# Nanobody mutations against Achromobacter pestifer TonB, trial by trial

The target is the energy transducer TonB from Achromobacter pestifer, possibly a single domain of it. The binder is a 121-residue nanobody. Every pose and outcome below reflects how a structure prediction model sees the interface; none of it was measured in a lab.

Target sequence: MAYAGQVKARIETALSTLDDTVTQRLRAAEPQAGAAQSWVARVWVDRHGTLSGLELDEQAGSAVERELRALLVGMPIGESPPEKLRLPIIMRLDWTEAPPPGNAEGTPPVVPH

Starting nanobody: QVQLVESGGGSVQAGGSLRLSCAASGVEGPPNFMGWFRQAPGKQREFVAAINIVLGATYYADSVKGRFTITRDNAKNTMYLQMDSLKPEDTAVYYCNANVLNRGDDLTDYWGQGTQVTVSS

Structure prediction before any mutation:
């Protein structure tokens, strides 16, 4: 798998495993509520394989960008990048909210406190 | 100036446990992530575990999941790595890492001196 694909997979795994508190904060930051979200991102990785920067397309909104930076910048990718990697890596990030526990009704989960 | 000081390394037989500590000083704000990397002789430094300091999310290399646990102590600006069920392949120098995201979204990395962990069969 090309390194860019490894970076995308690591980011999307992190997004798929968010706890309820972080999920609610991201949902609150979105311009419109939705069951599935997709962002165009520019991503930087340093020589140690650490995610060193992240920018979103302007349509995502500055609040979503800020939340994703707080969540992801500094995160280890695992492998160091190849020397010829062109930065930033441009990718589409997909985020699908995990269904709430029990019988899902299609309603967003309640705020946990 | 930021300083990271590791402690808790040593020698243990396979199956044993160790707890590493990393104390941070000189930071003007909380780091975004803190974590551990390790390096065995003749190999590249590899990721072990990390924690998002503000949000509490944790990340582990596949080779250590279920055996290692990273935690933080907010009051002491200290991070810990509990290492259980140690294997000879865990033998390495373990480095504490902290990264700080500044206003310009540039990430600055800081590294400790390293602490040796040796696991004998």
């Amino acid at each position: 798998m090309a390194y860019a694909g490894q970076v995308k997979a690591r980011i999307e795994t992190a997004l798929s495993t968010l706890d309820d508190t972080v999920t609610q904060r991201l949902r609150a930051a979105e311009p419109q509520a939705g069951a599935a979200q997709s962002w165009v991102a520019r991503v930087w990785v340093d020589r140690h394989g650490t995610l060193s920067g992240l920018e979103l397309d302007e349509q995502a909104g500055s609040a979503v960008e800020r939340e994703l930076r707080a969540l992801l910048v500094g995160m280890p990718i695992g492998e160091s990048p190849p020397e010829k990697l062109r930065l930033p890596i441009i990718m589409r990030l997909d985020w699908t909210e995990a269904p709430p526990p029990g019988n899902a009704e299609g309603t967003p989960p309640v705020v946990p406190h | 100036q930021v300083q990271l000081v590791e402690s808790g390394g040593g020698s243990v037989q396979a199956g044993g446990s160790l707890r590493l500590s990393c104390a941070a000083s000189g930071v003007e704000g909380p780091p975004n992530f803190m974590g551990w990397f390790r390096q065995a002789p003749g190999k590249q430094r590899e990721f072990v575990a990390a924690i998002n300091i503000v949000l509490g999310a944790t990340y582990y290399a596949d080779s250590v999941k279920g055996r290692f646990t990273i935690t933080r102590d907010n009051a002491k600006n200290t991070m810990y790595l509990q290492m259980d069920s140690l294997k000879p392949e865990d033998t390495a120098v373990y480095y504490c890492n902290a990264n700080v995201l500044n206003r310009g979204d540039d990430l600055t990395d800081y590294w400790g001196q390293g602490t040796q962990v040796t696991v004998s069969s």

Residues are numbered sequentially along each chain, not by an antibody scheme.

The starting nanobody sat against a target loop, V73 to G78, with neighboring helix and strand residues at the edges. From CDR1, F33 packed against V73, G74 and M75, while N32 hydrogen-bonded to the backbone of V73. In CDR2, A50 met P76, L55 met L71 and Y59 met M75. CDR3 supplied L101 against V73, L107 against S52, V73 and G74, and a salt bridge from D105 to the target's R69. One flaw stood out: the binder's D109 lay close to the target's D46, and both are acidic. Framework residues F47 and W111 added contacts with P76 and G78, and with H48.

## Trial 1: L107->F

This mutation put a larger aromatic ring in CDR3, and predicted binding was far weaker, so the parent sequence stayed as it was. L107 had been packing against the target's S52, V73 and G74. With F107 the model settled on no reliable pose, so there are no new contacts to compare. The ring may have been too bulky for these surroundings, but that is only an inference.

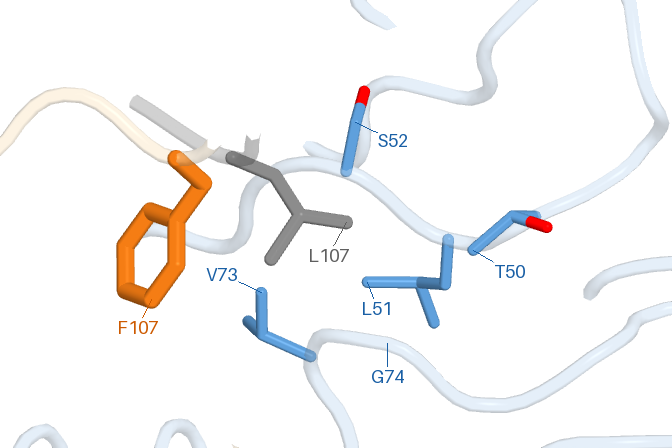
L107->F laid onto the earlier design's pose, near target residues S52, V73 and G74; the old side chain is gray, the new one orange and the target's residues blue. Only one of the repeated predictions is pictured each time, with dashes for its possible hydrogen bonds; the text follows the consensus of the predictions, so the two can differ.

## Trial 2: Y59->W

Swapping this CDR2 tyrosine for tryptophan was expected to hurt badly, and the parent sequence was kept. Y59 had rested against M75 of the target. The tryptophan version gave no dependable placement. Tryptophan is bulkier and lacks tyrosine's hydroxyl, and either difference might matter here.

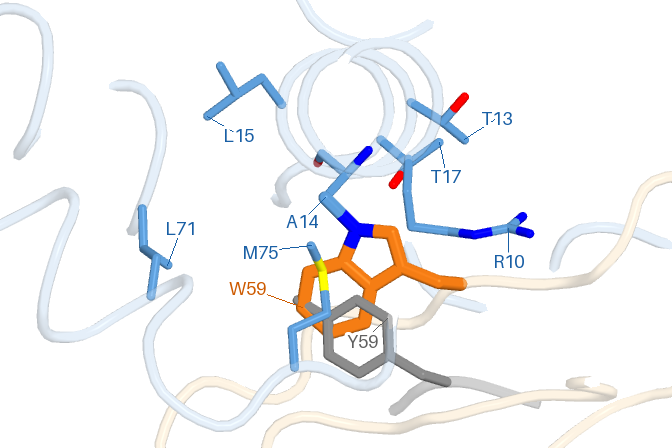
Close-up of Y59->W, with target residues including R10, A14, L71 and M75.

## Trial 3: F33->Y/L55->V/D105->G

With these three mutations together, the modelled interface deteriorated sharply, and the parent sequence did not change. F33 had covered V73, G74 and M75, L55 had touched L71, and D105 had paired with R69. None of the replacements could be placed with confidence. Glycine has no side chain to form that salt bridge, which probably did not help, but the trial cannot divide the blame among the three.

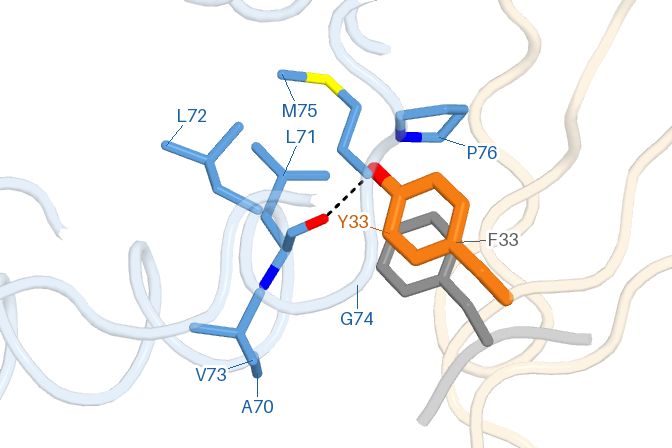
Close-up of F33->Y, with target residues including L72, V73, G74 and M75.

## Trial 4: V54->R

Predicted affinity increased with this CDR2 mutation, which became part of the new parent sequence. V54 had made no steady contact with the target. R54 came near the target's R25, and two positive charges should repel each other, so the listed contact does not explain the gain.

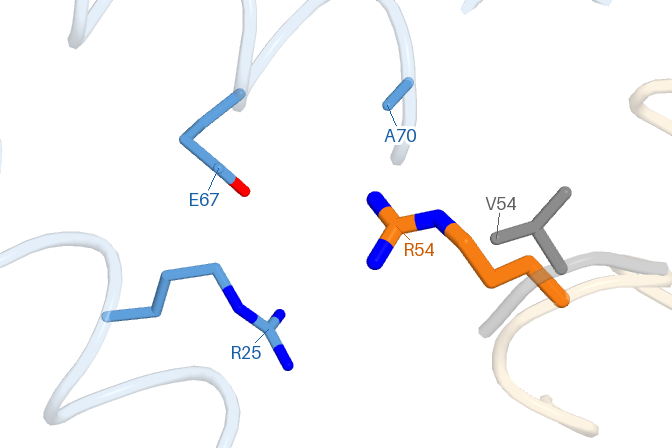
Close-up of V54->R, with target residues R25, E67 and A70.

## Trial 5: L101->M

Predicted binding was weaker after this CDR3 mutation, so the parent sequence, now carrying R54, stood. L101 had packed against V73, whereas M101 lay against R69 instead. The binder's R45 also picked up a contact with H48, which evidently did not compensate. A likely reason is that a greasy side chain gains less beside a charged arginine than beside a valine.

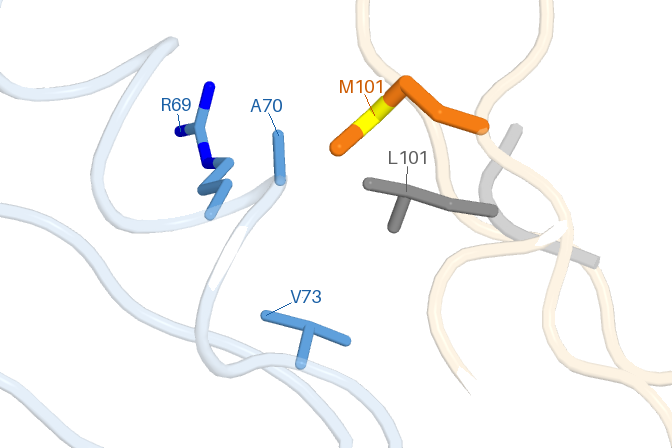
Close-up of L101->M, with target residues R69, A70 and V73.

## Trial 6: Y59->W

The same mutation as in trial 2, now tested beside R54, was again expected to hurt a great deal, and it was dropped. In this parent sequence Y59 touched both M75 and P76. The tryptophan once more left the model without a trustworthy pose. The repeat suggests that the extra bulk is poorly tolerated here, whichever residue occupies position 54.

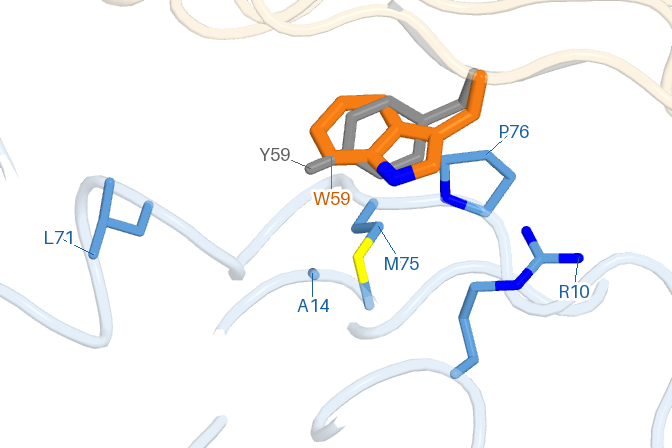
Y59->W laid onto the earlier design's pose, near target residues R10, M75 and P76.

## Trial 7: F33->L/Y59->F/D109->Q

This trio made predicted affinity decrease severely, leaving the parent sequence unchanged. F33 had packed along V73, G74, M75 and P76, Y59 had touched M75 and P76, and D109 had sat near the like-charged D46. No replacement was confidently positioned. Leucine loses the aromatic ring of F33, a plausible cost, but the three effects cannot be separated.

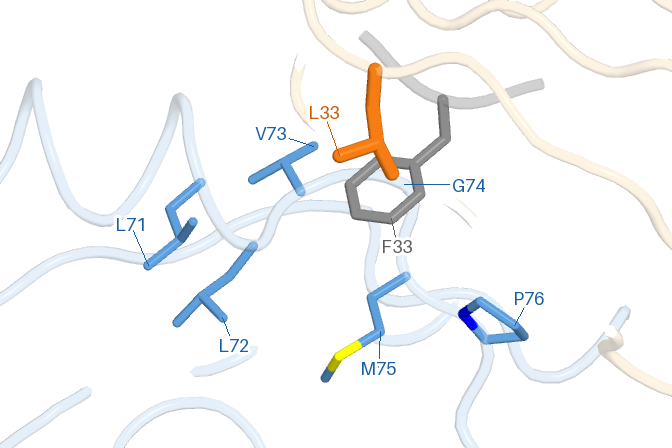
Close-up of F33->L, with target residues including V73, G74, M75 and P76.

## Trial 8: P30->I/D105->G/L107->F

Predicted binding was much weaker for this combination, and the parent sequence remained in place. P30 had no steady contact to lose. D105 did, through its salt bridge with R69, and L107 had packed on S52 and V73. The model again found no firm pose. Losing the charge pair is a reasonable suspect, though not an isolated one.

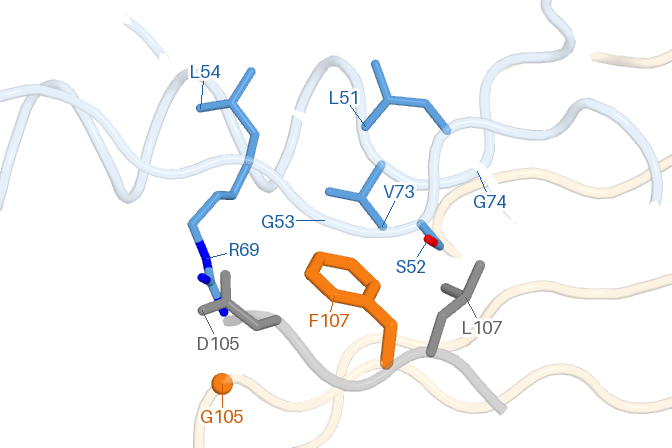
Close-up of L107->F and D105->G, with target residues including S52, R69, V73 and G74.

## Trial 9: V100->E/L107->F/D109->Q

Together these CDR3 mutations improved the modelled interface, and all three were carried into the new parent sequence. F107 packed on S52, V73 and G74, one residue more than L107 had reached. Q109 replaced the acid beside D46 and hydrogen-bonded to it. E100, like V100 before it, made no steady contact, and N99 lost its packing on G74. Removing the clash of like charges probably helped, but no single mutation can claim the gain. F107 had failed alone in trial 1, so its setting seems to matter.

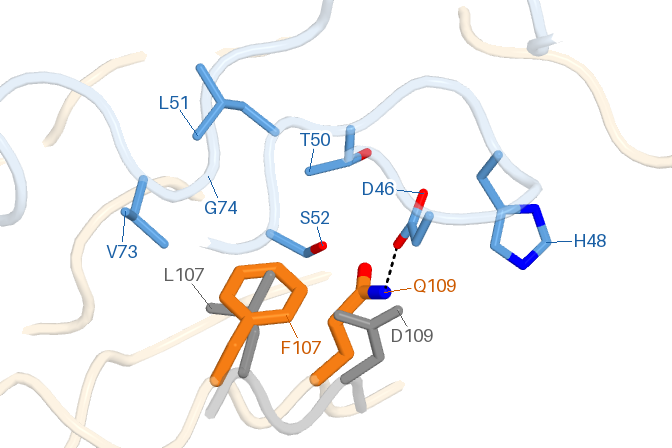
Close-up of L107->F and D109->Q, with target residues including D46, S52, V73 and G74.

## Trial 10: N32->W

This CDR1 mutation was expected to hurt, and it was not kept. N32 had hydrogen-bonded to the backbone of A70 and V73, while W32 merely packed on V73. The whole pose shifted: F33 lost V73, F37 moved from H48 to P76, F47 moved from P76 to R10, and N52 gained a hydrogen bond to the backbone of A70. The large ring probably could not replace the small polar group without disturbing its neighbors.

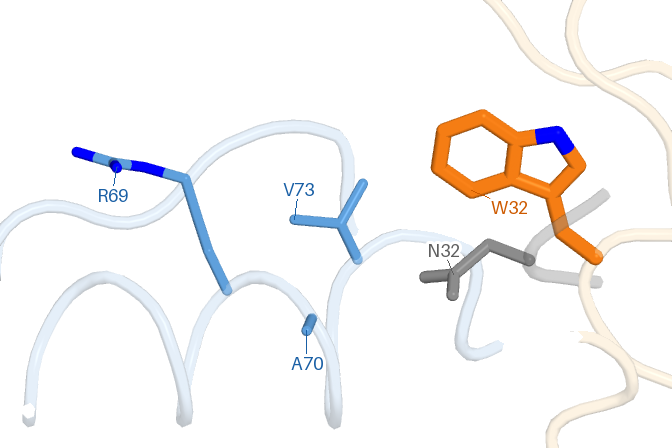
Close-up of N32->W, with target residues R69, A70 and V73.

## Trial 11: N102->D

Predicted binding was stronger with this CDR3 mutation, and D102 joined the parent sequence. Neither N102 nor D102 made a steady contact with the target. The changes appeared elsewhere: F33 reached L72, and N99 hydrogen-bonded to the backbone of G74 and packed against it. How a residue that touches nothing produced this is not clear from the contacts.

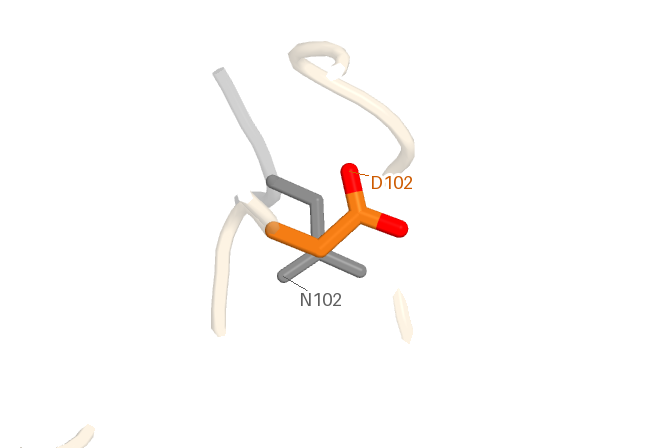
Close-up of N102->D; no target residue is close enough to be drawn.

## Trial 12: L101->Y

Here predicted affinity decreased by a wide margin, so the parent sequence kept L101, which packed on R69 and V73. Y101 gained a hydrogen bond to R69 and still packed on it, but lost V73. The binder's Y59 also let go of R10. As with methionine in trial 5, contact with V73 disappeared, which suggests that it is worth more here than added contact with R69.

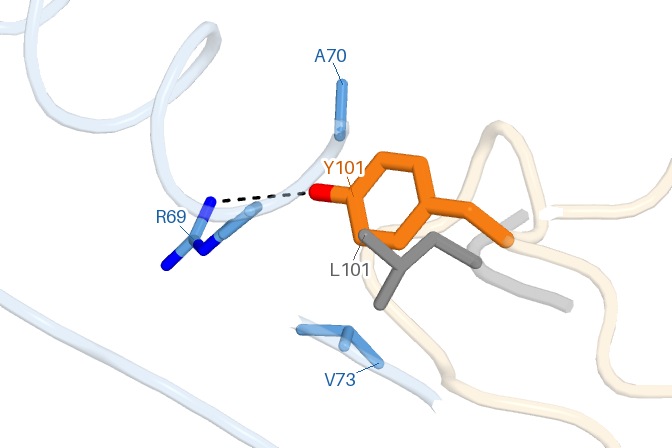
Close-up of L101->Y, with target residues R69, A70 and V73.

## Trial 13: N52->I/R54->S/Y59->I

The modelled interface deteriorated greatly with these three CDR2 mutations, and none was retained. N52 had hydrogen-bonded to the backbone of L71; I52 packed on M75 instead. R54 had formed a salt bridge with E67, despite sitting near R25, and S54 made no steady contact. I59 kept R10 and P76 but lost M75. Nearby, N32 lost its hydrogen bond to the backbone of V73, and L55 moved from L71 to A14. Isoleucine and serine cannot replace the lost polar and charged links, a likely joint cause.

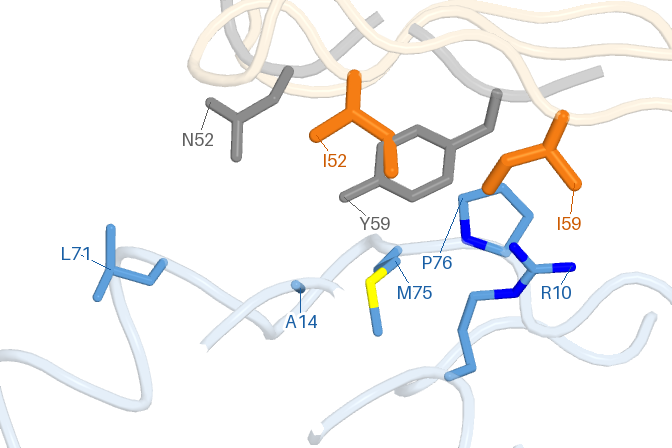
Close-up of Y59->I and N52->I, with target residues including R10, L71, M75 and P76.

## Trial 14: F107->Y

Adding a hydroxyl to this ring made predicted binding weaker, and F107 stayed in the parent sequence. F107 had packed on T50, S52, V73 and G74. Y107 hydrogen-bonded to D46 but packed only on S52 and V73. The new polar link apparently did not repay the lost packing.

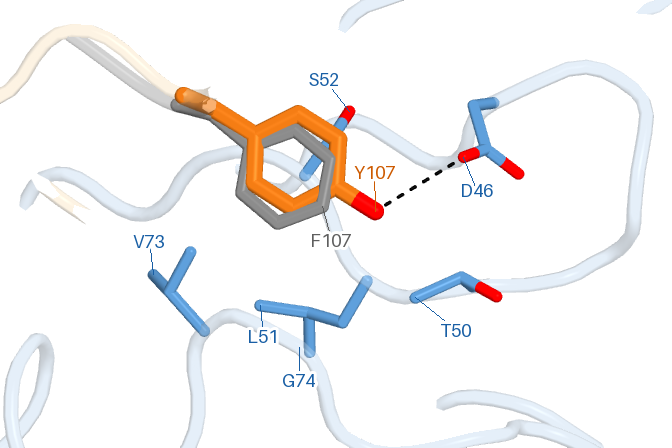
Close-up of F107->Y, with target residues including D46, T50, S52 and V73.

## Trial 15: N32->F/L101->W/F107->L

All three mutations together were expected to hurt severely, and the parent sequence held. They replaced N32, with its hydrogen bonds to the backbone of A70 and V73; L101, packed on R69 and V73; and F107, packed on T50, S52, V73 and G74. No reliable pose emerged. Phenylalanine cannot make the side-chain hydrogen bonds of N32, one probable cost among several.

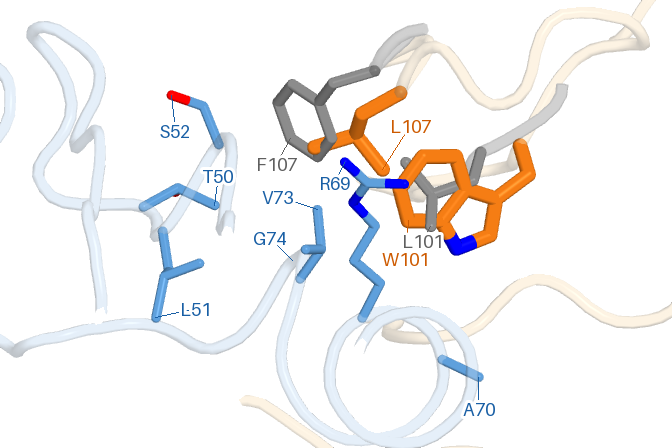
Close-up of F107->L and L101->W, with target residues including S52, R69, V73 and G74.

## Trial 16: A50->F

Predicted affinity decreased with this CDR2 mutation, and A50 was kept. Both the alanine and the phenylalanine packed on P76, so the larger ring brought no new partner, while Y59 lost its contact with R10. Crowding by the bigger side chain is a plausible explanation.

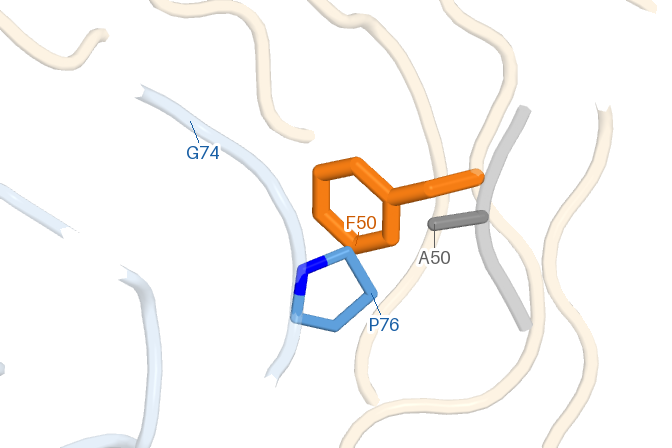
Close-up of A50->F, with target residues G74 and P76.

## The resulting sequence

The best design was the parent sequence from trial 11, carrying V54->R, V100->E, N102->D, L107->F and D109->Q. Its predicted binding was far stronger than the starting nanobody's, with a confidently modelled interface.

Final nanobody: QVQLVESGGGSVQAGGSLRLSCAASGVEGPPNFMGWFRQAPGKQREFVAAINIRLGATYYADSVKGRFTITRDNAKNTMYLQMDSLKPEDTAVYYCNANELDRGDDFTQYWGQGTQVTVSS

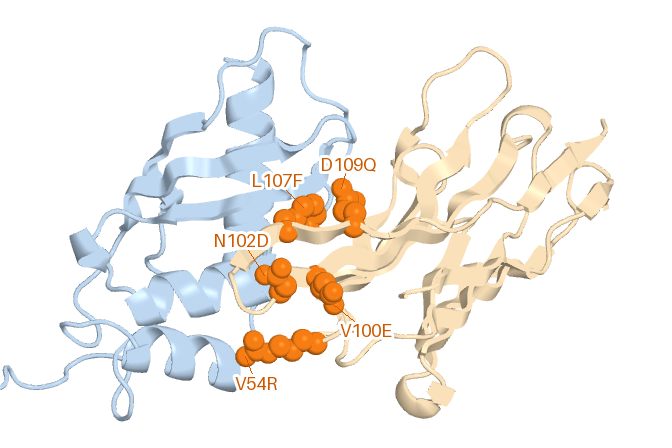
The whole final complex, with the target pale blue, the binder pale orange and the side chains that differ from the start shown as orange spheres.

## What this target wants from a binder

The predictions favor a greasy, aromatic-rich surface around the target's V73 to P76 loop, framed by a few polar and charged links. Position 101 wants leucine touching V73: methionine and tyrosine each lost that contact and did worse. Position 107 suits phenylalanine, at least alongside E100 and Q109; it failed alone in the starting sequence, and tyrosine was weaker later. Position 59 favors tyrosine, since tryptophan failed twice, while position 50 should stay small.

N32 earns its place through hydrogen bonds to the target's backbone, and tryptophan there was worse. N52 seems to play a similar role, but it was changed only in a group. The same doubt covers F33, and also D105, whose salt bridge with R69 looks worth keeping. Arginine at 54 helped by itself and can pair with E67. Near D46, a neutral hydrogen-bonding glutamine at 109 looks preferable to an acid, though it was never tested alone. D102 helped without touching the target, so contacts do not tell the whole story.

What to avoid is extra bulk at 32, 50 or 59, and trading contact with V73 for contact with R69.